Engineer: The target is cellular retinoic acid-binding protein 1: MVEAFVGTWNLKQSDNFDEYMKELGVGFATRKVGNMTKPTTIISVDGDKVTLKTQSSFKSTEMNFKLGEEFDEVTADDRKVKSIVTIEDGKMIHKQKWDDKETTLMREVDGNKLLLTLTIGTITSKRHYEKAE

The starting binder is a nanobody: QLQLVESGGGLVQAGGSLRLSCTASGSTEWMGWFRQGPGKEREFVAYIITSSGSTYYADSVKGRFTISRDNAKNTLYLQMNSLKSEDTAVYYCAALAAGSPPGKDVWGKGTRVTVSS

Predicted structure:
């Protein structure tokens, strides 16, 4: 089930990401830098441990977690959040909580395509990835 | 708190060159150039990631402008070649300070570039 997400994924298209970053409090210049980056996401599994790396010219991050177990995460935009990742109906659901705020990062795989849906409040951003060769 | 000071603006004929400088008072995550032409919104020109040296350019300047950084002097440069009248703008240095609160950009006061025909 998590195996469907395993691989190297390259960003190809991004929708409404500026508004998502704006709602996170990311400043204008940093949002322009963020909008122009095309990150690569690398997902791997070793037993019950999942590693998710996001690499870009702007910043690289790495998470190591077990499904269903809360962990501490420092995001690319330097938020210190409590995170939990689950799989629900074949979708990977990553929730981040900090202060009294929450955002959800949902990943869905269809063949060689991965759709990342970012939600905060009423803002939705969709980022389309394709599997690397 | 991070301070950014630009220099190097001036009047230049079309086809000419200028080099802009921006000195930062402290450590940065990235540094870059933005510009605002007459009656236009501020637009991205180029940026460089401080740790890796990776660069990125707006399509309108790619191949004509080169961004670089002198780590020892904490100074950002923009070499502008083959200048066109549409490059006329106030050029702003911008950066994200290392360890700053999320999303807090820092801006210089800008340096004016005028490209005459």
């Amino acid at each position: 089930m998590v195996e469907a997400f395993v691989g190297t994924w390259n960003l190809k298209q991004s929708d409404n990401f500026d508004e998502y970053m704006k709602e996170l409090g990311v400043g204008f210049a940093t949002r322009k830098v963020g909008n122009m980056t095309k990150p690569t996401t690398i997902i791997s599994v070793d037993g019950d441990k999942v590693t998710l790396k996001t690499q870009s010219s702007f910043k690289s991050t790495e998470m190591n977690f077990k499904l269903g177990e809360e962990f501490d995460e420092v995001t690319a935009d330097d938020r210190k959040v409590k995170s939990i990742v689950t799989i629900e109906d074949g979708k990977m659901i990553h929730k981040q909580k900090w202060d009294d705020k929450e955002t959800t990062l949902m990943r869905e795989v269809d063949g060689n395509k991965l759709l990342l849906t970012l939600t905060i409040g009423t803002i939705t951003s969709k980022r389309h990835y394709e599997k690397a060769e | 708190q991070l301070q950014l000071v630009e220099s190097g603006g001036g009047l230049v004929q079309a086809g000419g060159s200028l080099r802009l400088s921006c000195t930062a008072s402290g450590s940065t995550e990235w540094m870059g150039w933005f510009r605002q032409g007459p009656g236009k919104e501020r637009e991205f020109v180029a940026y460089i990631i401080t740790s890796s040296g990776s660069t990125y350019y707006a399509d309108s300047v790619k191949g004509r402008f080169t961004i670089s950084r002198d780590n020892a002097k904490n100074t950002l440069y923009l070499q502008m070649n083959s200048l066109k009248s549409e490059d006329t703008a106030v050029y702003y240095c911008a950066a994200l300070a290392a360890g700053s609160p999320p999303g807090k950009d820092v801006w210089g006061k800008g340096t004016r570039v005028t490209v005459s025909s």

Where do they meet?

Analyst: Every structure and outcome here is a computed prediction, and real binding may differ. Numbering runs sequentially along each chain, without an antibody scheme.

The site centres on a target helix carrying F28, A29, T30, K32, V33 and M36. Binder aromatics W30, F34, F44, Y47 and W107 cover it, while binder D105 hydrogen-bonds to its first turn. Nearby, binder I49 rests against the target loop bearing S57 and F58, and binder P102 meets target D77 and D78.

Engineer: What does the binder substitution S52D do?

Analyst: It is predicted to be neutral. Serine and aspartate both only graze target S57, so the charge has little to engage. Elsewhere, binder P102 gains contact with target T30, and binder G103 loses its backbone hydrogen bond to target G27. The start remains the best design so far.

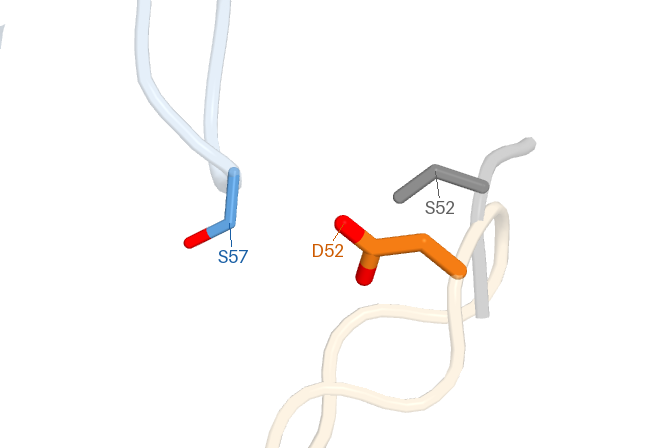
S52D beside target S57, with the old side chain gray, the new one orange and target residues blue. Dashes in these pictures mark polar contacts in a single prediction; only those that persist from model to model count as bonds in the text.

Engineer: And I49L, facing the same loop?

Analyst: No real change in binding is predicted, so isoleucine stays. Leucine lies against target S57 and F58 just as isoleucine does, suggesting that branching matters little for a hydrophobic side chain of this size.

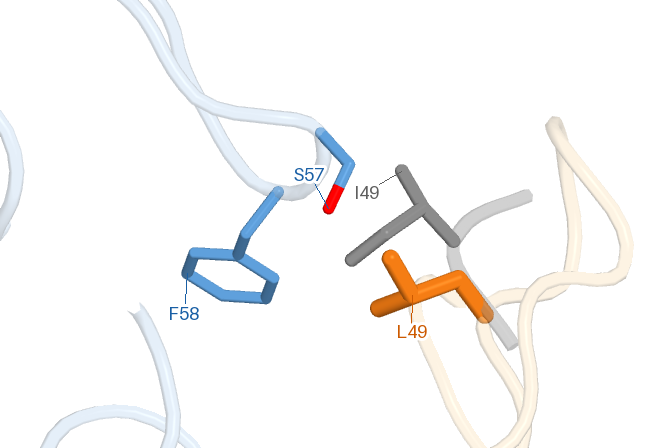
I49L with target S57 and F58.

Engineer: What about D105L?

Analyst: This step is predicted to be strongly deleterious. The aspartate touches target G27 and A29 and hydrogen-bonds to the backbone of F28, A29 and T30, as well as the T30 side chain. A helix's first turn exposes backbone NH groups, which suit a negative carboxylate. Leucine cannot accept those bonds, and the variant has no reliable placement on the target.

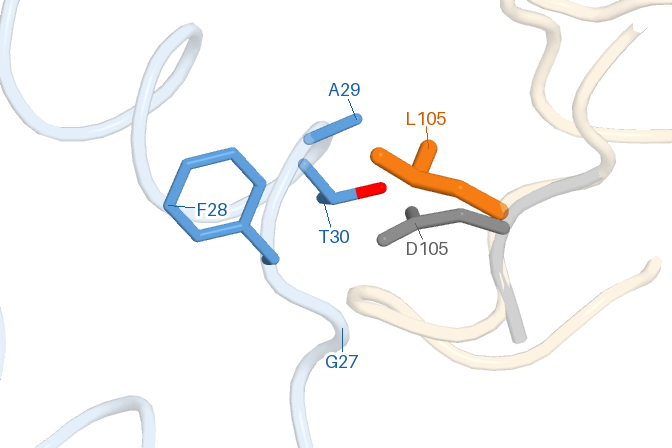
D105L laid onto the starting pose, with target G27 through T30.

Engineer: How does D105I compare with the start?

Analyst: It is predicted to bind far more weakly. Its binding geometry is uncertain too, but isoleucine presumably shares leucine's problem, offering only hydrocarbon where aspartate caps the helix.

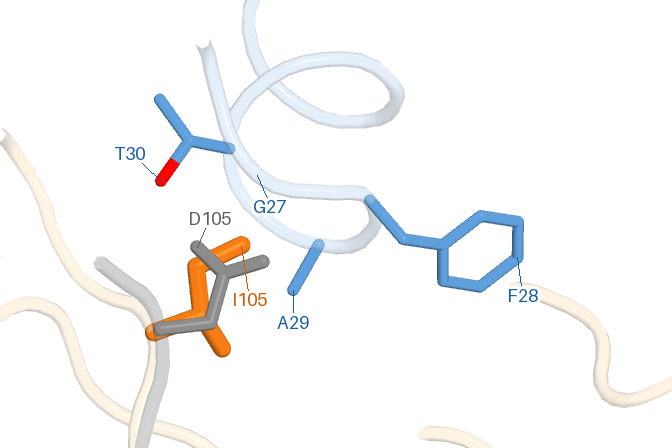
D105I overlaid on the starting pose beside target G27 through T30.

Engineer: What happens with S52T?

Analyst: The substitution is predicted to be harmless, without enough benefit to be kept. Serine's glancing touch on target S57 gives way to no lasting contact, which fits a position that contributes little.

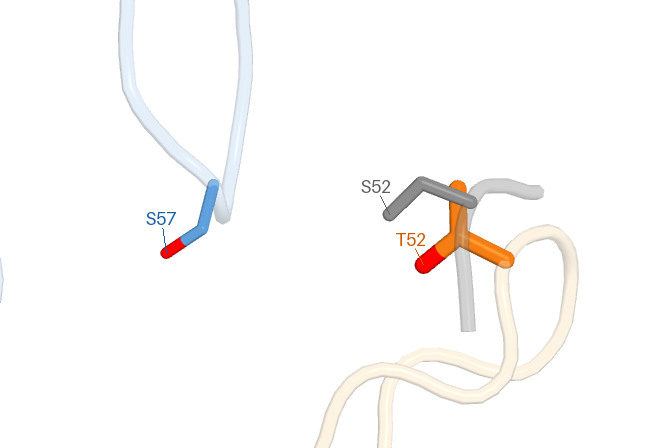
S52T near target S57.

Engineer: What does D105N give?

Analyst: Weaker binding is predicted, with no dependable bound arrangement. Asparagine has nearly aspartate's shape, but loses the charge and replaces one accepting oxygen with a donor group. Shape alone therefore seems insufficient at the helix tip.

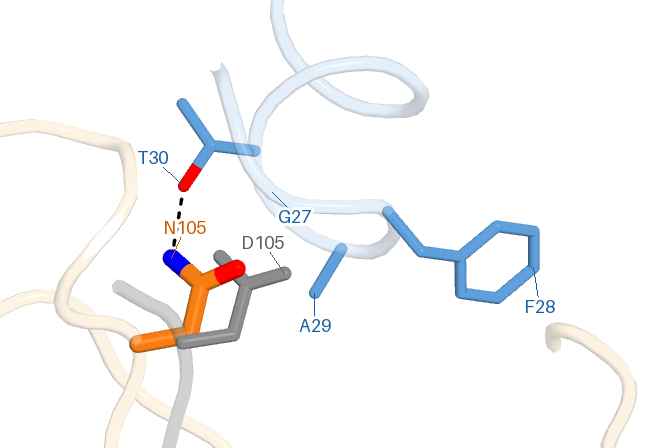
D105N with target G27, F28, A29 and T30.

Engineer: And D105T?

Analyst: It is predicted to be harmful. The new contacts cannot be assigned with confidence, though a neutral hydroxyl on a shorter side chain probably cannot reproduce aspartate's hydrogen-bond network.

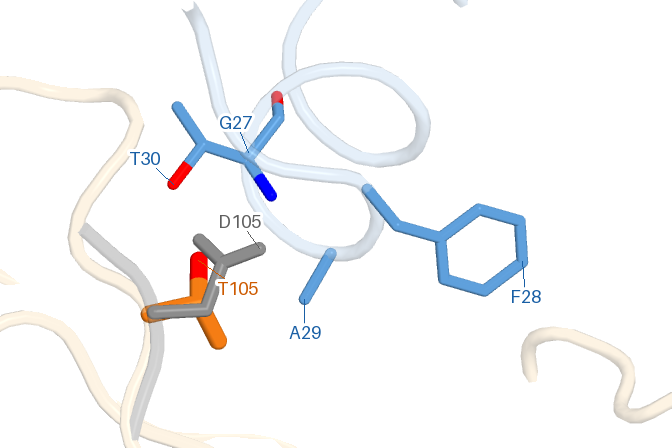
D105T placed on the starting pose, alongside target G27 through T30.

Engineer: How does D105H fare?

Analyst: Histidine is also predicted to be deleterious, and leaves the docking unresolved. Its ring can hydrogen-bond, but is bulkier than aspartate. All these replacements lack the carboxylate, the likeliest common cause of their losses. D105 stays.

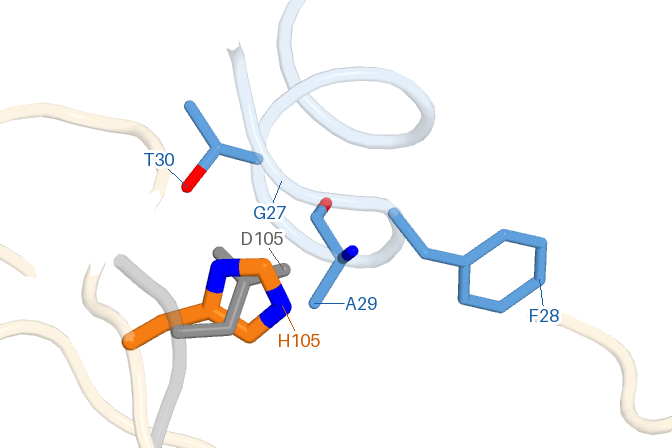
D105H superposed on the starting pose, with target G27 through T30.

Engineer: What is the effect of G99Y, in the binder's third variable loop?

Analyst: It is predicted to be beneficial, and the variant becomes the best design so far. Neither glycine nor tyrosine holds a steady contact with the target, so contacts don't explain the gain. Replacing a flexible glycine might restrain the loop, but that is conjecture.

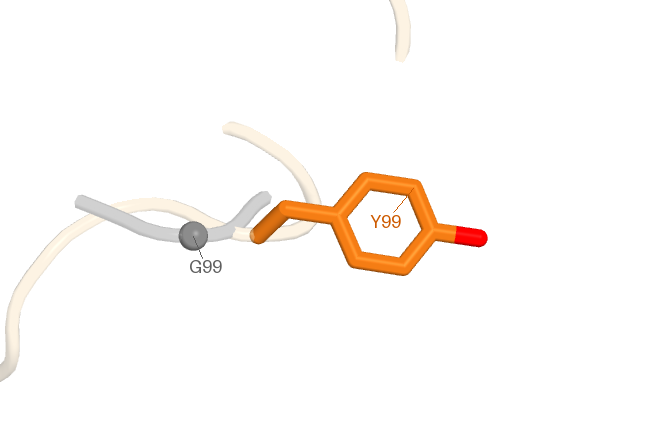
G99Y, with no target residue close enough to be drawn.

Engineer: With Y99 in place, what does Y47R do?

Analyst: The prediction is neutral, and tyrosine is retained. In this design binder Y47 lies against target V33 and M36, whereas arginine keeps only V33. Its long hydrocarbon stem may partly stand in for the ring.

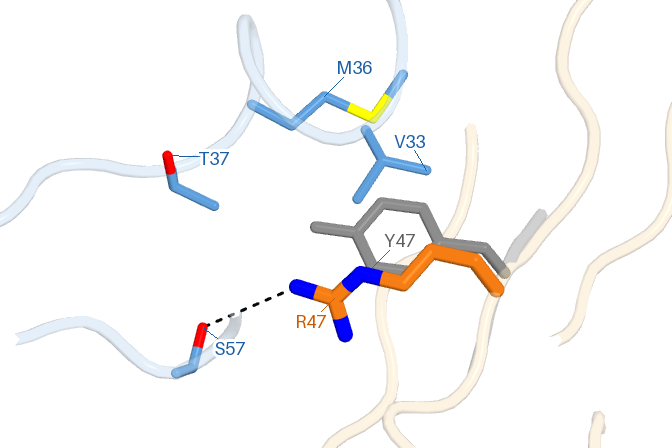
Y47R with target V33, M36, T37 and S57.

Engineer: And Y56F?

Analyst: Predicted binding is about the same, so Y56 stays. Removing the hydroxyl costs a hydrogen bond to target S57, while the phenylalanine ring settles against target M36. The two changes may offset each other.

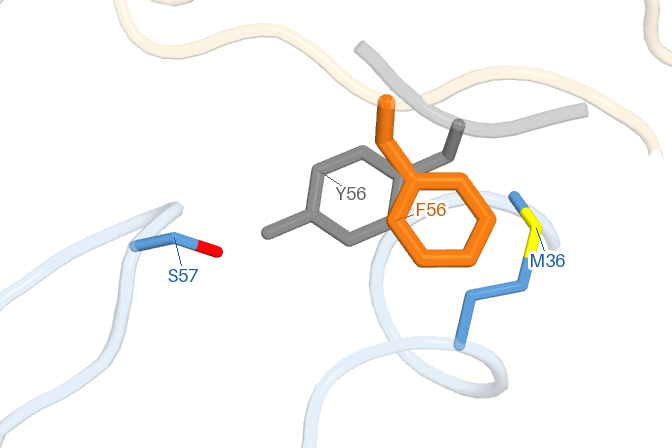
Y56F with target M36 and S57.

Engineer: What about the same exchange as Y47F?

Analyst: This variant is predicted to bind more tightly, making G99Y/Y47F the best design so far. The ring keeps its contacts with target V33 and M36, and binder Y56 now touches target T37. A plain phenyl ring may suit this hydrophobic helix face better than a side chain with a polar tip, such as tyrosine or arginine.

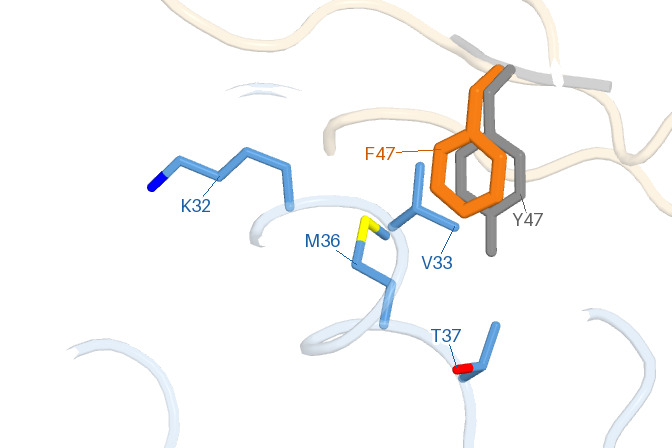
Y47F with target K32, V33, M36 and T37.

Engineer: From there, how does F47W do?

Analyst: It is predicted to be very harmful, so F47 is kept. Tryptophan holds target V33 but loses M36. Binder W30 also loses a hydrogen bond it has been making to target T30, and binder Y56 parts from target T37. Arginine gives up M36 at little cost, so the likelier problem is a broad, rigid indole disturbing its neighbours.

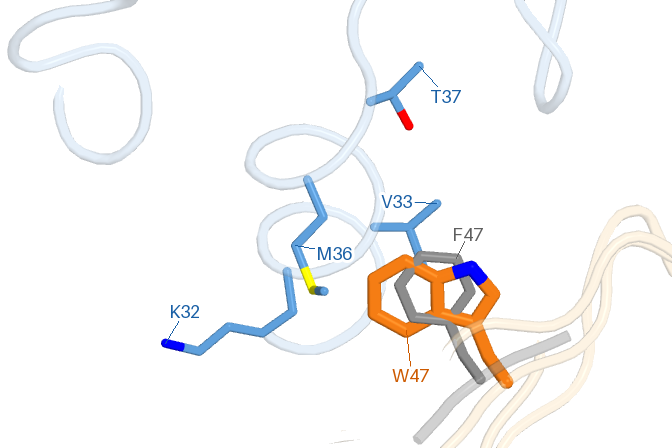
F47W beside target K32, V33, M36 and T37.

Engineer: What comes of W30F?

Analyst: The step is predicted to be helpful, and G99Y/Y47F/W30F is now the best design so far. Phenylalanine retains the packing against target A29, T30, V33 and F58 while giving up the hydrogen bond to T30. Binder F44 also gains contact with target K32. The smaller ring may sit more comfortably between helix and loop, and the hydrogen bond appears dispensable.

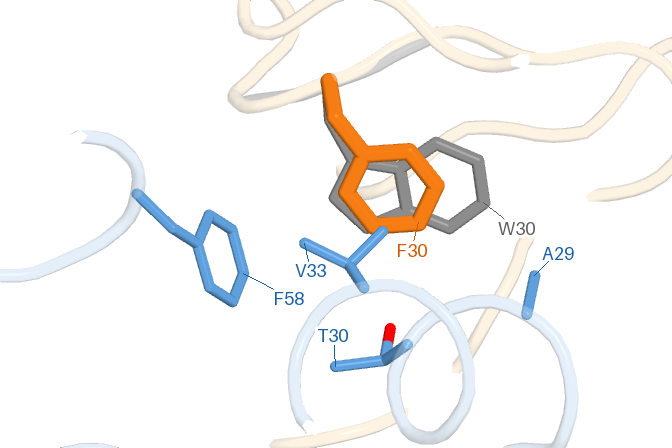
W30F among target A29, T30, V33 and F58.

Engineer: And Y56S on that design?

Analyst: It is predicted to be harmless, but is not carried forward. Here tyrosine both touches target M36 and hydrogen-bonds to target S57, and serine keeps only the M36 contact. Together with Y56F, this suggests that neither that bond nor the ring is essential.

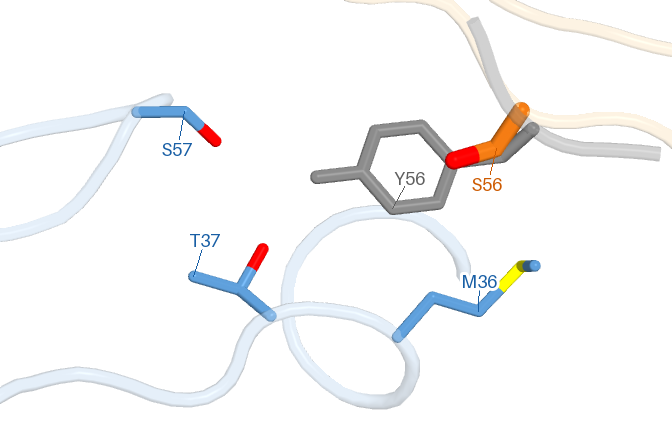
Y56S with target M36, T37 and S57.

Engineer: What does P102G change?

Analyst: Its predicted effect is neutral, and proline stays. Proline's contact with target D78 is replaced by a backbone hydrogen bond from glycine to target D77. Binder G103 also bonds to D77, while binder Y99 touches D78 and binder S100 hydrogen-bonds to it. Greater loop flexibility may cancel the value of these added contacts.

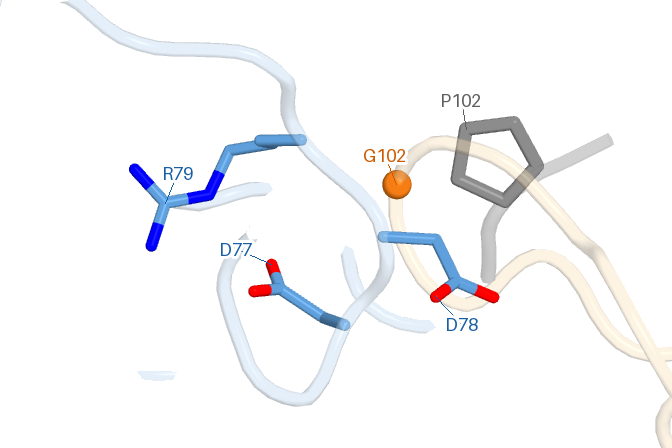
P102G near target D77, D78 and R79.

Engineer: How about I49Y?

Analyst: Much weaker binding is predicted, so I49 remains. In this design isoleucine touches only target F58. Tyrosine adds target V33 and S57 and a hydrogen bond to T37, but binder F44 loses target K32 and binder Y56 loses its bond to S57. Since leucine is tolerated in the starting design, the large ring probably makes its contacts at the expense of the surrounding fit.

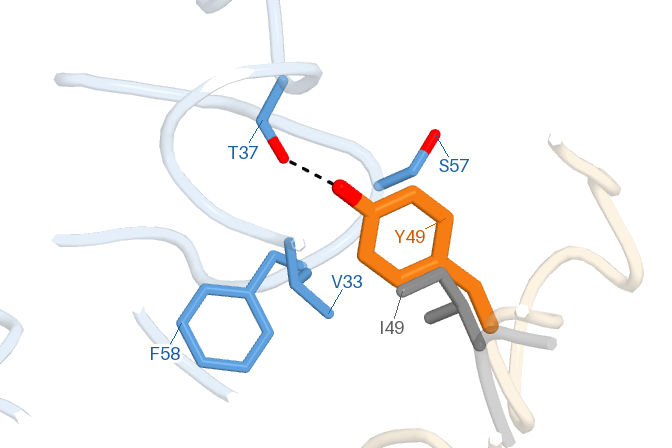
I49Y with target V33, T37, S57 and F58.

Engineer: Which design ranks highest overall?

Analyst: W30F/Y47F/G99Y, which is predicted to bind far more tightly than the start, with a confidently modelled interface. Its sequence is: QLQLVESGGGLVQAGGSLRLSCTASGSTEFMGWFRQGPGKEREFVAFIITSSGSTYYADSVKGRFTISRDNAKNTLYLQMNSLKSEDTAVYYCAALAAYSPPGKDVWGKGTRVTVSS

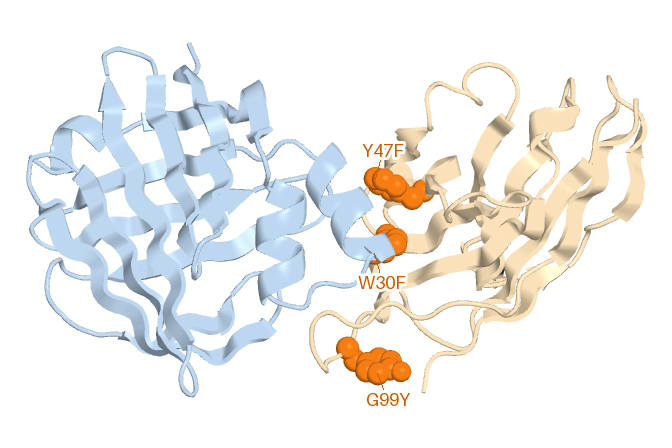
The final complex, with the target pale blue, the binder pale orange and the W30F/Y47F/G99Y side chains as orange spheres.

Engineer: So what does this target want from a binder?

Analyst: The predictions favor an aspartate at binder position 105 to cap the target helix, with aromatic side chains covering the helix face. Binder F34 and W107 meet target F28 and A29, and binder F44 meets K32 and M36, although no substitution tests these three. At binder positions 30 and 47, both against target V33, phenylalanine does best of the residues tried. Position 49 suits a medium aliphatic side chain against target F58, and tyrosine is favored over glycine at 99 for reasons that remain unclear. Binder positions 52, 56 and 102 tolerate the changes tried.

The predictions argue against removing the carboxylate at 105, or placing tryptophan at 47 or tyrosine at 49. Extra contacts alone are no reason to expect tighter binding, especially when neighbouring residues lose theirs.